The target was an M67 family metallopeptidase from Algoriphagus, or possibly one domain of that protein, and the binder was an 89-residue helical minibinder.

Target sequence: MLCITSSVFHQLLDEVEMVPEESCGFLFGKTENGDTKICEIMPVSNVSPDNKEVRFLIDGKDFMRAEKLADDNNLNLTGIYHTHLINSAYPSETDRVSAFPNFSYLIIAIPNLKYSDMKFWKLNKSNQFEEEAFRILN

Starting binder sequence: MPLPEKAKKLLEELWEELMLILKDALMNNRDPDEAIAEMEEVAAEKKEEILEETGVPEEVVEAAVEETLEIVKFYFVLFLRRQRKQQQQ

In silico complex, binder last:
Amino acid sequence: MLCITSSVFHQLLDEVEMVPEESCGFLFGKTENGDTKICEIMPVSNVSPDNKEVRFLIDGKDFMRAEKLADDNNLNLTGIYHTHLINSAYPSETDRVSAFPNFSYLIIAIPNLKYSDMKFWKLNKSNQFEEEAFRILN
Amino acid sequence: MPLPEKAKKLLEELWEELMLILKDALMNNRDPDEAIAEMEEVAAEKKEEILEETGVPEEVVEAAVEETLEIVKFYFVLFLRRQRKQQQQ
Repeated sequence: MLCITSSVFHQLLDEVEMVPEESCGFLFGKTENGDTKICEIMPVSNVSPDNKEVRFLIDGKDFMRAEKLADDNNLNLTGIYHTHLINSAYPSETDRVSAFPNFSYLIIAIPNLKYSDMKFWKLNKSNQFEEEAFRILN
Repeated sequence: MPLPEKAKKLLEELWEELMLILKDALMNNRDPDEAIAEMEEVAAEKKEEILEETGVPEEVVEAAVEETLEIVKFYFVLFLRRQRKQQQQ
């Protein structure tokens, strides 16, 4: 079961609301008894060379920095979040093509720059996104 | 100088093809050297297609294709290291 803490949920909203481009970052968690709890994030710059309103790209240096942060804090680098500026938390074809295996992808919809929905996704063996159920912990 | 729409579309196709090679190699444990060679071959073919189908100067096409290729190769190496680390846990 995938969970996010209430602290992470509110931190995500603080990071993404009112940002007029797709923003992104890393999600860190721990797994116990088959449950994964996301308890830390690391916002990073969207370095897409163009069309940042509809696409994002993460610099490989930031990826390496995230792996080190996870190791230093005994966490797992569990996933990546990014925003959609439209009212849809569903992955685009661009999202699917650019997605890495073995990551959870949190898509946060912010139509008119305000949070409306979020969904988790993970690539299956057929290179297609499947939605992951999750809960926000109080 | 902005690239023409046709060149942008062909570069997006290159990105997609390279990412498919990356994912196939990671999911099916392909030989990394063979996967990289395939990426380089696909990039060379796409470079020629862009040159043939657009009026973009050759050095601009070369730079864009090399940048795309190097980004995907960099991610491929990162994810190979990630896989080895996960297998040791």

The site on the target combined helical residues, including G60, F63, M64, E67 and D71, with a stretch from R96 to F103 that ran from a helix into a loop. L57, I58, L77 and N127 also contributed. The binder met this surface with its first and third helices. All structures and binding effects described here were computed, and none represents an experimental measurement. Each variant was made from the working design, the best found up to that point, and compared with it.

The first mutation was K23F, in helix 1. The binder's lysine had hydrogen-bonded to the target backbone at R96, V97 and A99, and also to N127. The variant was predicted to be tolerated, with little change in rank, and was not adopted. Phenylalanine gave up those bonds and lay against target P101, L123, K125 and N127, so new packing may have compensated for the lost polar interactions.

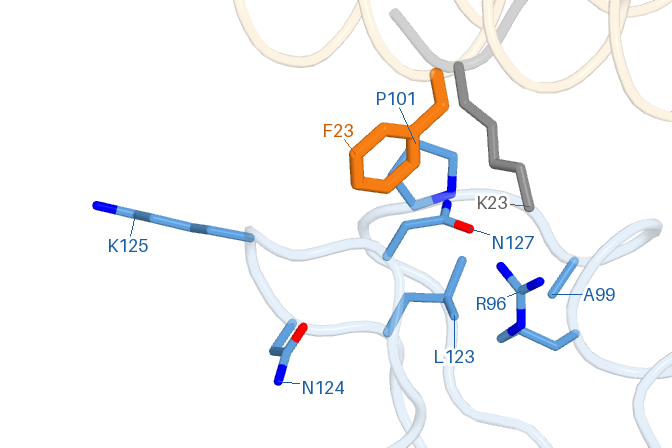
Close-up of K23F near target R96, A99, P101, L123, K125 and N127, with the old side chain in gray, the new one in orange and target residues in blue. Only one of the repeated predictions is pictured each time, with dashes for its possible hydrogen bonds; a bond that most other predictions lack is treated as absent in the text.

L26Q replaced a helix 1 leucine that rested on target P101. It was expected to reduce affinity. Glutamine still reached the proline, but its polar amide was probably a poorer partner for the nonpolar ring than the leucine had been.

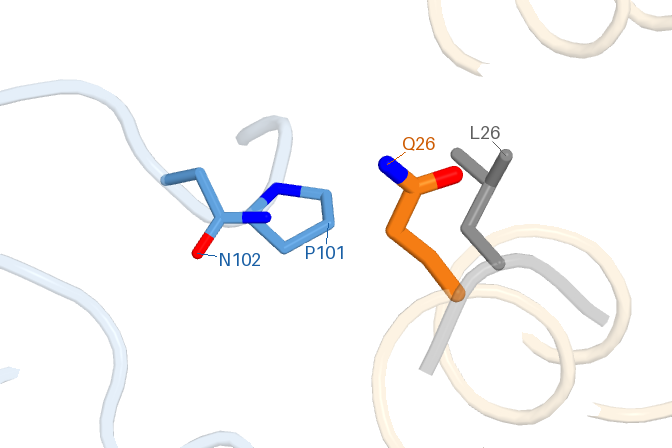
Close-up of L26Q with target P101 and N102.

In the same helix, M19Y altered a methionine lying against target S98 and F100. This variant ranked far lower, and its position on the target could not be modelled reliably. There were thus no new contacts to interpret, although a rigid, bulky ring may not have fitted where the flexible methionine had.

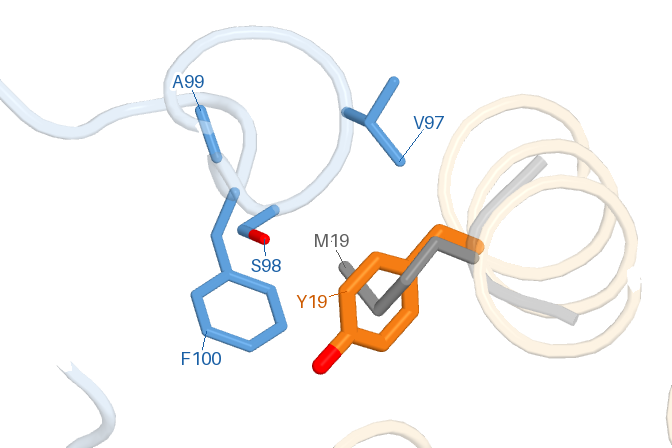
Close-up of M19Y with target V97, S98, A99 and F100.

The neighbouring binder residue, which only grazed target N127, was changed by L20F. The ranking was essentially unchanged, and leucine was kept. Phenylalanine formed no persistent contact with the target, suggesting that this position lay at the margin of the interface.

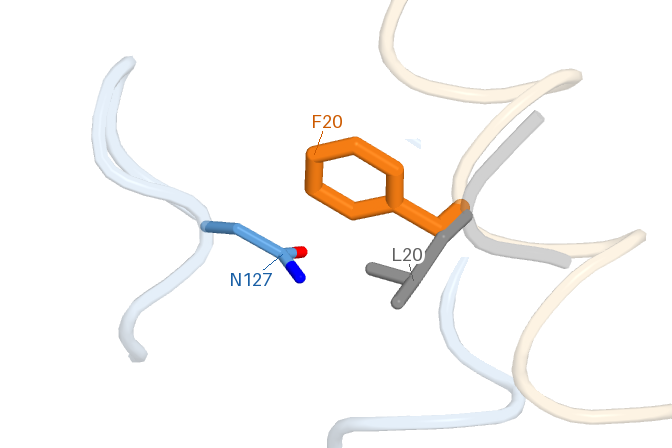
Close-up of L20F with target N127.

K23E reversed the charge of the lysine that bonded to N127 and the R96, V97 and A99 backbone of the target. The mutation was predicted to be severely damaging, and no dependable bound arrangement emerged. Backbone carbonyl oxygens accept hydrogen bonds from lysine but cannot do so from a carboxylate. Glutamate probably faced them unfavorably, while lacking the nonpolar surface that phenylalanine had offered in exchange.

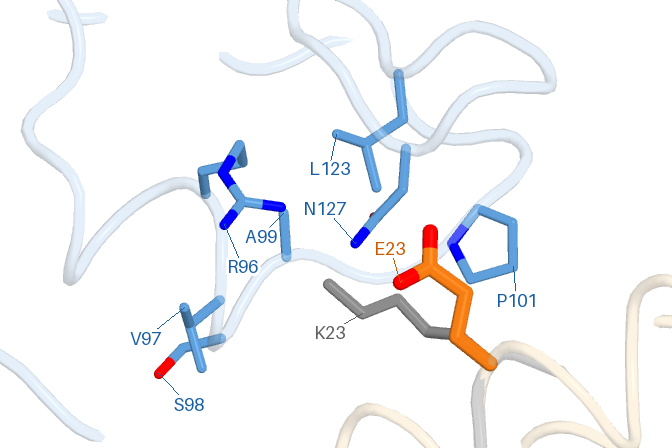
Close-up of K23E, laid onto the earlier design's pose, with target R96 to A99, P101, L123 and N127.

In helix 3, R82W replaced an arginine that formed a salt bridge with target E67, hydrogen-bonded to the L77 backbone and touched F103. It was predicted to be advantageous and became the working design. Tryptophan retained the backbone bond and spread across target F63, E67, L77, N102 and F103, while binder Q83 gained a hydrogen bond to target N102. The broader contact apparently outweighed the lost salt bridge in this sequence.

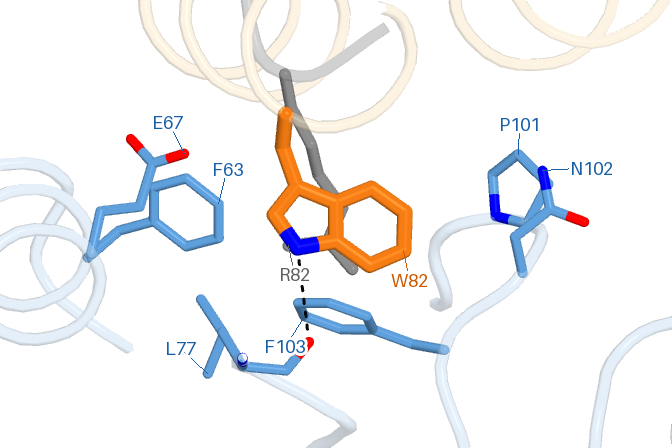
Close-up of R82W with target F63, E67, L77, N102 and F103.

F79M changed the binder phenylalanine seated among target F63, F100 and F103. The variant ranked higher and was carried forward. Methionine touched the same aromatic residues, and the bond from binder Q83 disappeared, so the contacts alone did not explain the gain. A flexible nonpolar chain may have settled among the rings more easily than another ring could.

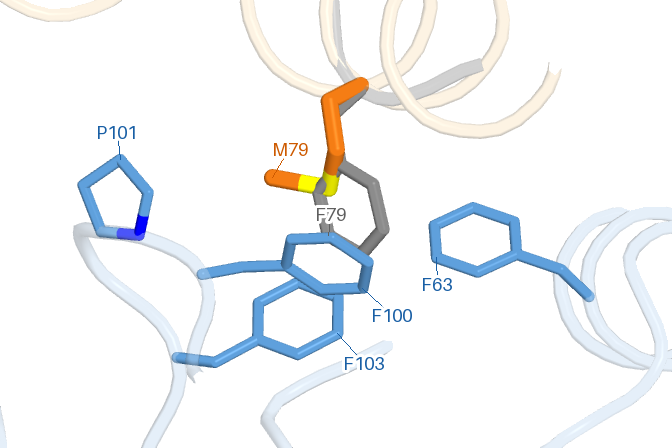
Close-up of F79M with target F63, F100, P101 and F103.

Next, L78I exchanged the binder leucine lying on target G60, F63 and M64 for its isomer. This was expected to enhance affinity, and it joined R82W+F79M in the working design. Isoleucine kept the same partners, and binder Y75 regained a contact with target F63 that had been present at the start. Moving the branch closer to the backbone may have improved the fit of the two residues against the target helix.

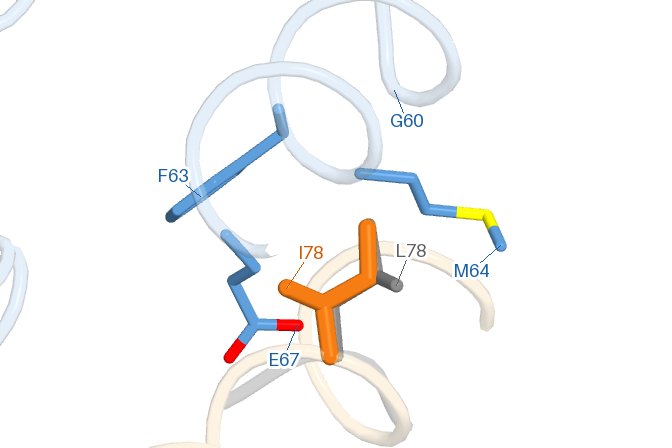
Close-up of L78I with target G60, F63, M64 and E67.

R81Y altered a helix 3 arginine that had only marginal contact with target E67. The variant ranked lower. Tyrosine did lie against E67, but the added contact evidently brought no net benefit, perhaps because a positive charge near this acidic residue was worth more.

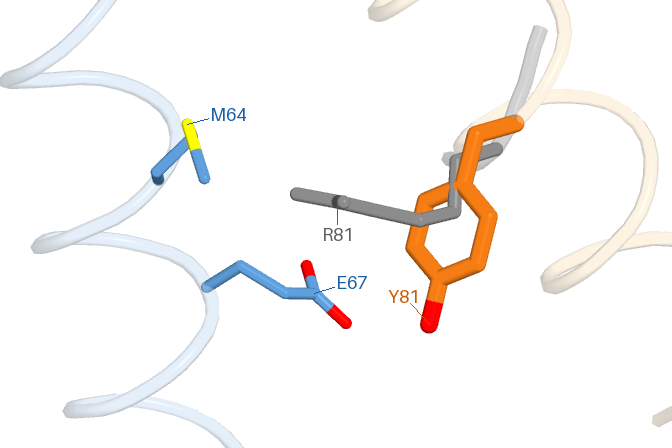
Close-up of R81Y with target M64 and E67.

The same arginine at the edge of target E67 was then replaced through R81P, which was predicted to be damaging. Proline made no lasting target contact, and binder K85 lost a salt bridge to E67, although binder K23 and Q83 each recovered a hydrogen bond. Like tyrosine, proline removed the charge, and its inability to donate a backbone hydrogen bond may also have disturbed the helix.

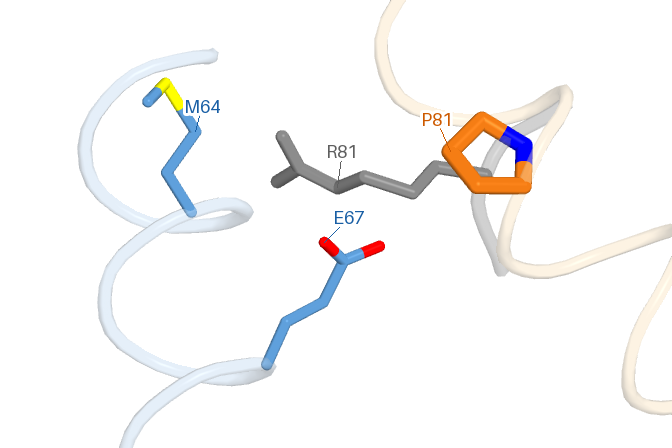
Close-up of R81P with target M64 and E67.

Back in helix 1, E16L replaced a glutamate that leaned on target V97. The model ranked this variant lower. Leucine maintained the contact, so the decline had no clear explanation there. Glutamate may have been better suited to partial solvent exposure, or to the nearby positive charge of target R96.

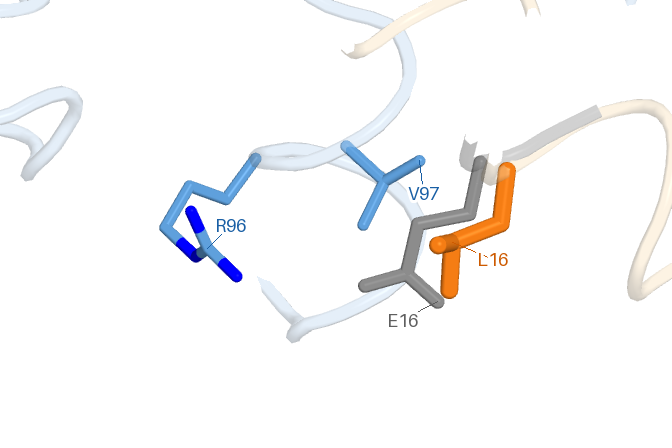
Close-up of E16L with target R96 and V97.

K85Y substituted a helix 3 lysine that formed salt bridges with target E67 and D71 in the working design. It was expected to reduce affinity. Tyrosine did not engage the target consistently, and the losses extended along the helix: binder I78 left target M64, and binder W82 lost its bond to the target L77 backbone. The lysine's pairing with the acidic patch probably helped to hold this end of the helix in place.

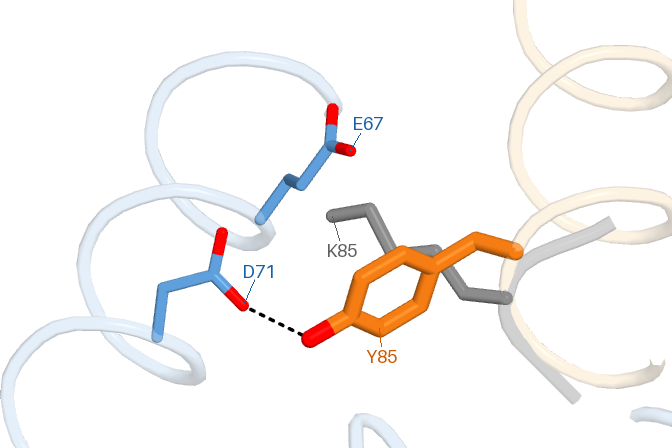
Close-up of K85Y with target E67 and D71.

Y75W enlarged a binder tyrosine that hydrogen-bonded to the target I58 backbone and contacted F63 and F100. The mutation was predicted to be damaging. Tryptophan covered target I58, G60, F63 and F100 but made no backbone bond, suggesting that extra nonpolar surface could not replace the well-placed hydroxyl.

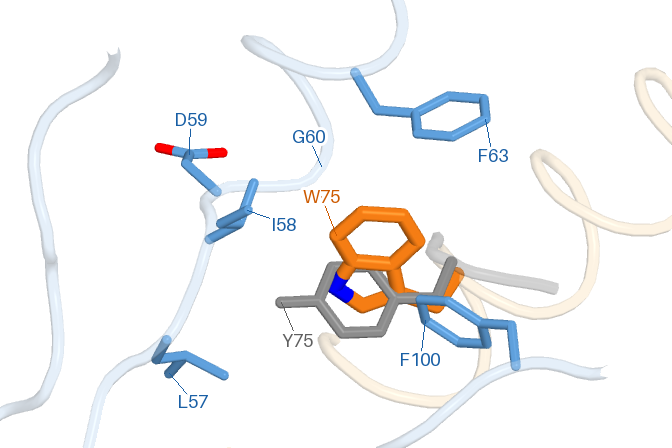
Close-up of Y75W with target I58, G60, F63 and F100.

W82R restored the original arginine, now in the presence of L78I+F79M. By this stage the tryptophan bonded to the target L77 backbone and touched L77, N102 and F103, but no longer F63 or E67. The reversion ranked higher and became the working design. Arginine recovered the E67 salt bridge, bonded to the backbones of both L77 and N102, and stayed against F103. Binder K23 also regained its bond to target A99. The preference at position 82 therefore seemed to depend on its neighbours: once these had changed, tryptophan covered less of the target and arginine found an additional backbone partner.

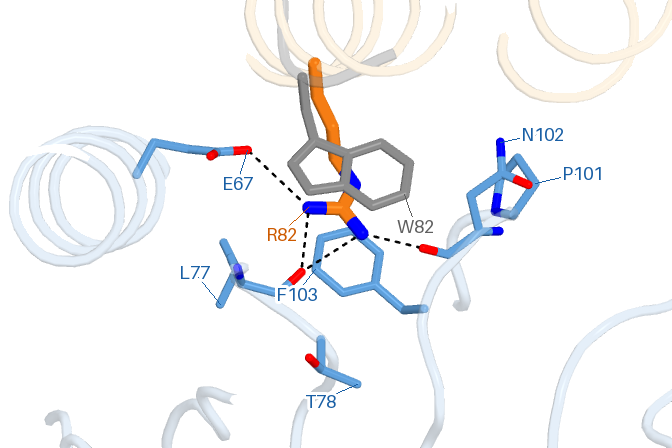
Close-up of W82R with target E67, L77, N102 and F103.

E48R reversed a charge in binder helix 2, at a position with no sustained target contact. It was predicted to be tolerated, ranking about level with the working design, which was retained. Arginine likewise stayed clear of the target, which probably accounted for the lack of effect.

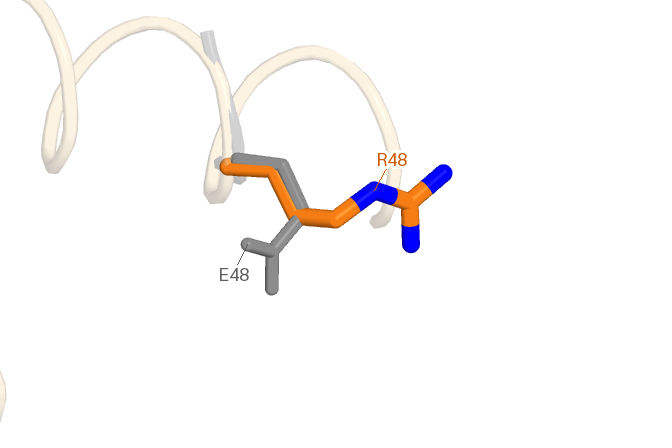
Close-up of E48R, with no target residue near enough to be drawn.

K23S shortened the binder lysine, which now bonded to the target R96, V97 and A99 backbone and to N127, and also lay along P101. The variant was expected to reduce affinity sharply. Serine kept only a hydrogen bond to N127. It was presumably too short either to reach the backbone, as lysine did, or to fill the adjacent space, as phenylalanine had.

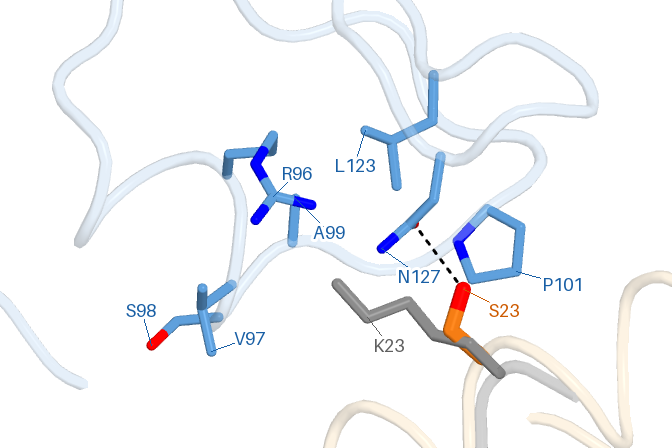
Close-up of K23S with target R96 to A99, P101, L123 and N127.

M79K placed a lysine at the binder position where methionine contacted target F63, F100 and F103. It ranked much lower, and the complex could not be modelled with confidence. Lysine resembles methionine in length and flexibility, so the likely problem was the cost of burying its charge in a cluster that had accepted both nonpolar residues.

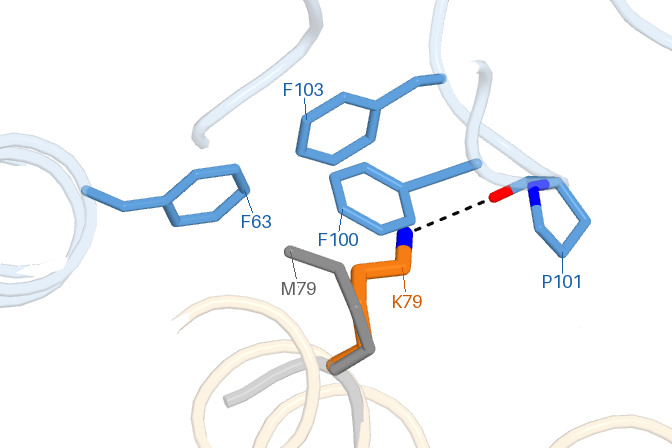
Close-up of M79K with target F63, F100, P101 and F103.

Y75R replaced the binder tyrosine that bonded to the target I58 backbone and lay against G60, F63 and F100. This mutation was predicted to be strongly damaging. Arginine preserved the backbone bond and the F100 contact but lost G60 and F63, while binder W15, K23 and F74 also each gave up an interaction. Taken with Y75W, the result suggested that the position needed both an aromatic face and a correctly placed hydrogen-bond donor.

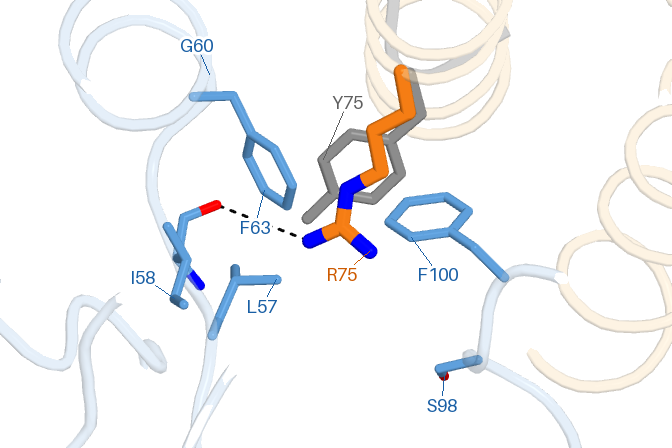
Close-up of Y75R with target I58, G60, F63 and F100.

The best design overall carried L78I+F79M, with position 82 returned to arginine. It ranked far higher than the starting design, and its interface was predicted with confidence.

Final binder sequence: MPLPEKAKKLLEELWEELMLILKDALMNNRDPDEAIAEMEEVAAEKKEEILEETGVPEEVVEAAVEETLEIVKFYFVIMLRRQRKQQQQ

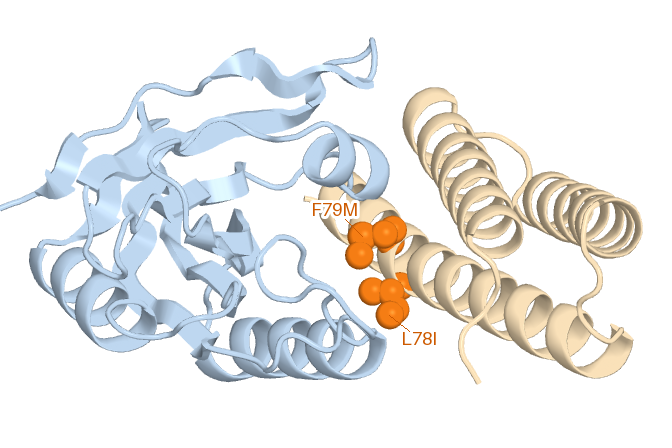
The whole final complex, with the target in pale blue, the binder in pale orange and the side chains that differ from the start as orange spheres.

The predictions favored a closely fitted nonpolar centre over target G60, F63, M64, F100 and F103, with isoleucine at binder position 78 and methionine at 79. Beside them, position 75 was best served by tyrosine, which combined ring packing with a bond to the target I58 backbone. In helix 1, the preferred residues were methionine at 19 against target F100, leucine at 26 against P101 and glutamate at 16 beside V97. Binder W15, L22, M27 and F74 also contributed contacts but were not varied.

Around this centre, the predictions favored long, positively charged side chains. Lysine at binder position 23 reached the target backbone at R96, V97 and A99, although phenylalanine was a comparable alternative in the starting design. Arginine at 82 and lysine at 85 engaged the acidic patch of target E67 and D71, with arginine also preferred at 81, while the peripheral positions 20 and 48 were indifferent to the mutations tried. The changes most strongly disfavored were a positive charge at 75 or 79, tyrosine at 19, and a short or acidic residue at 23. Added aromatic bulk was seldom rewarded, and its one predicted benefit, at position 82, did not survive changes to the neighbouring residues.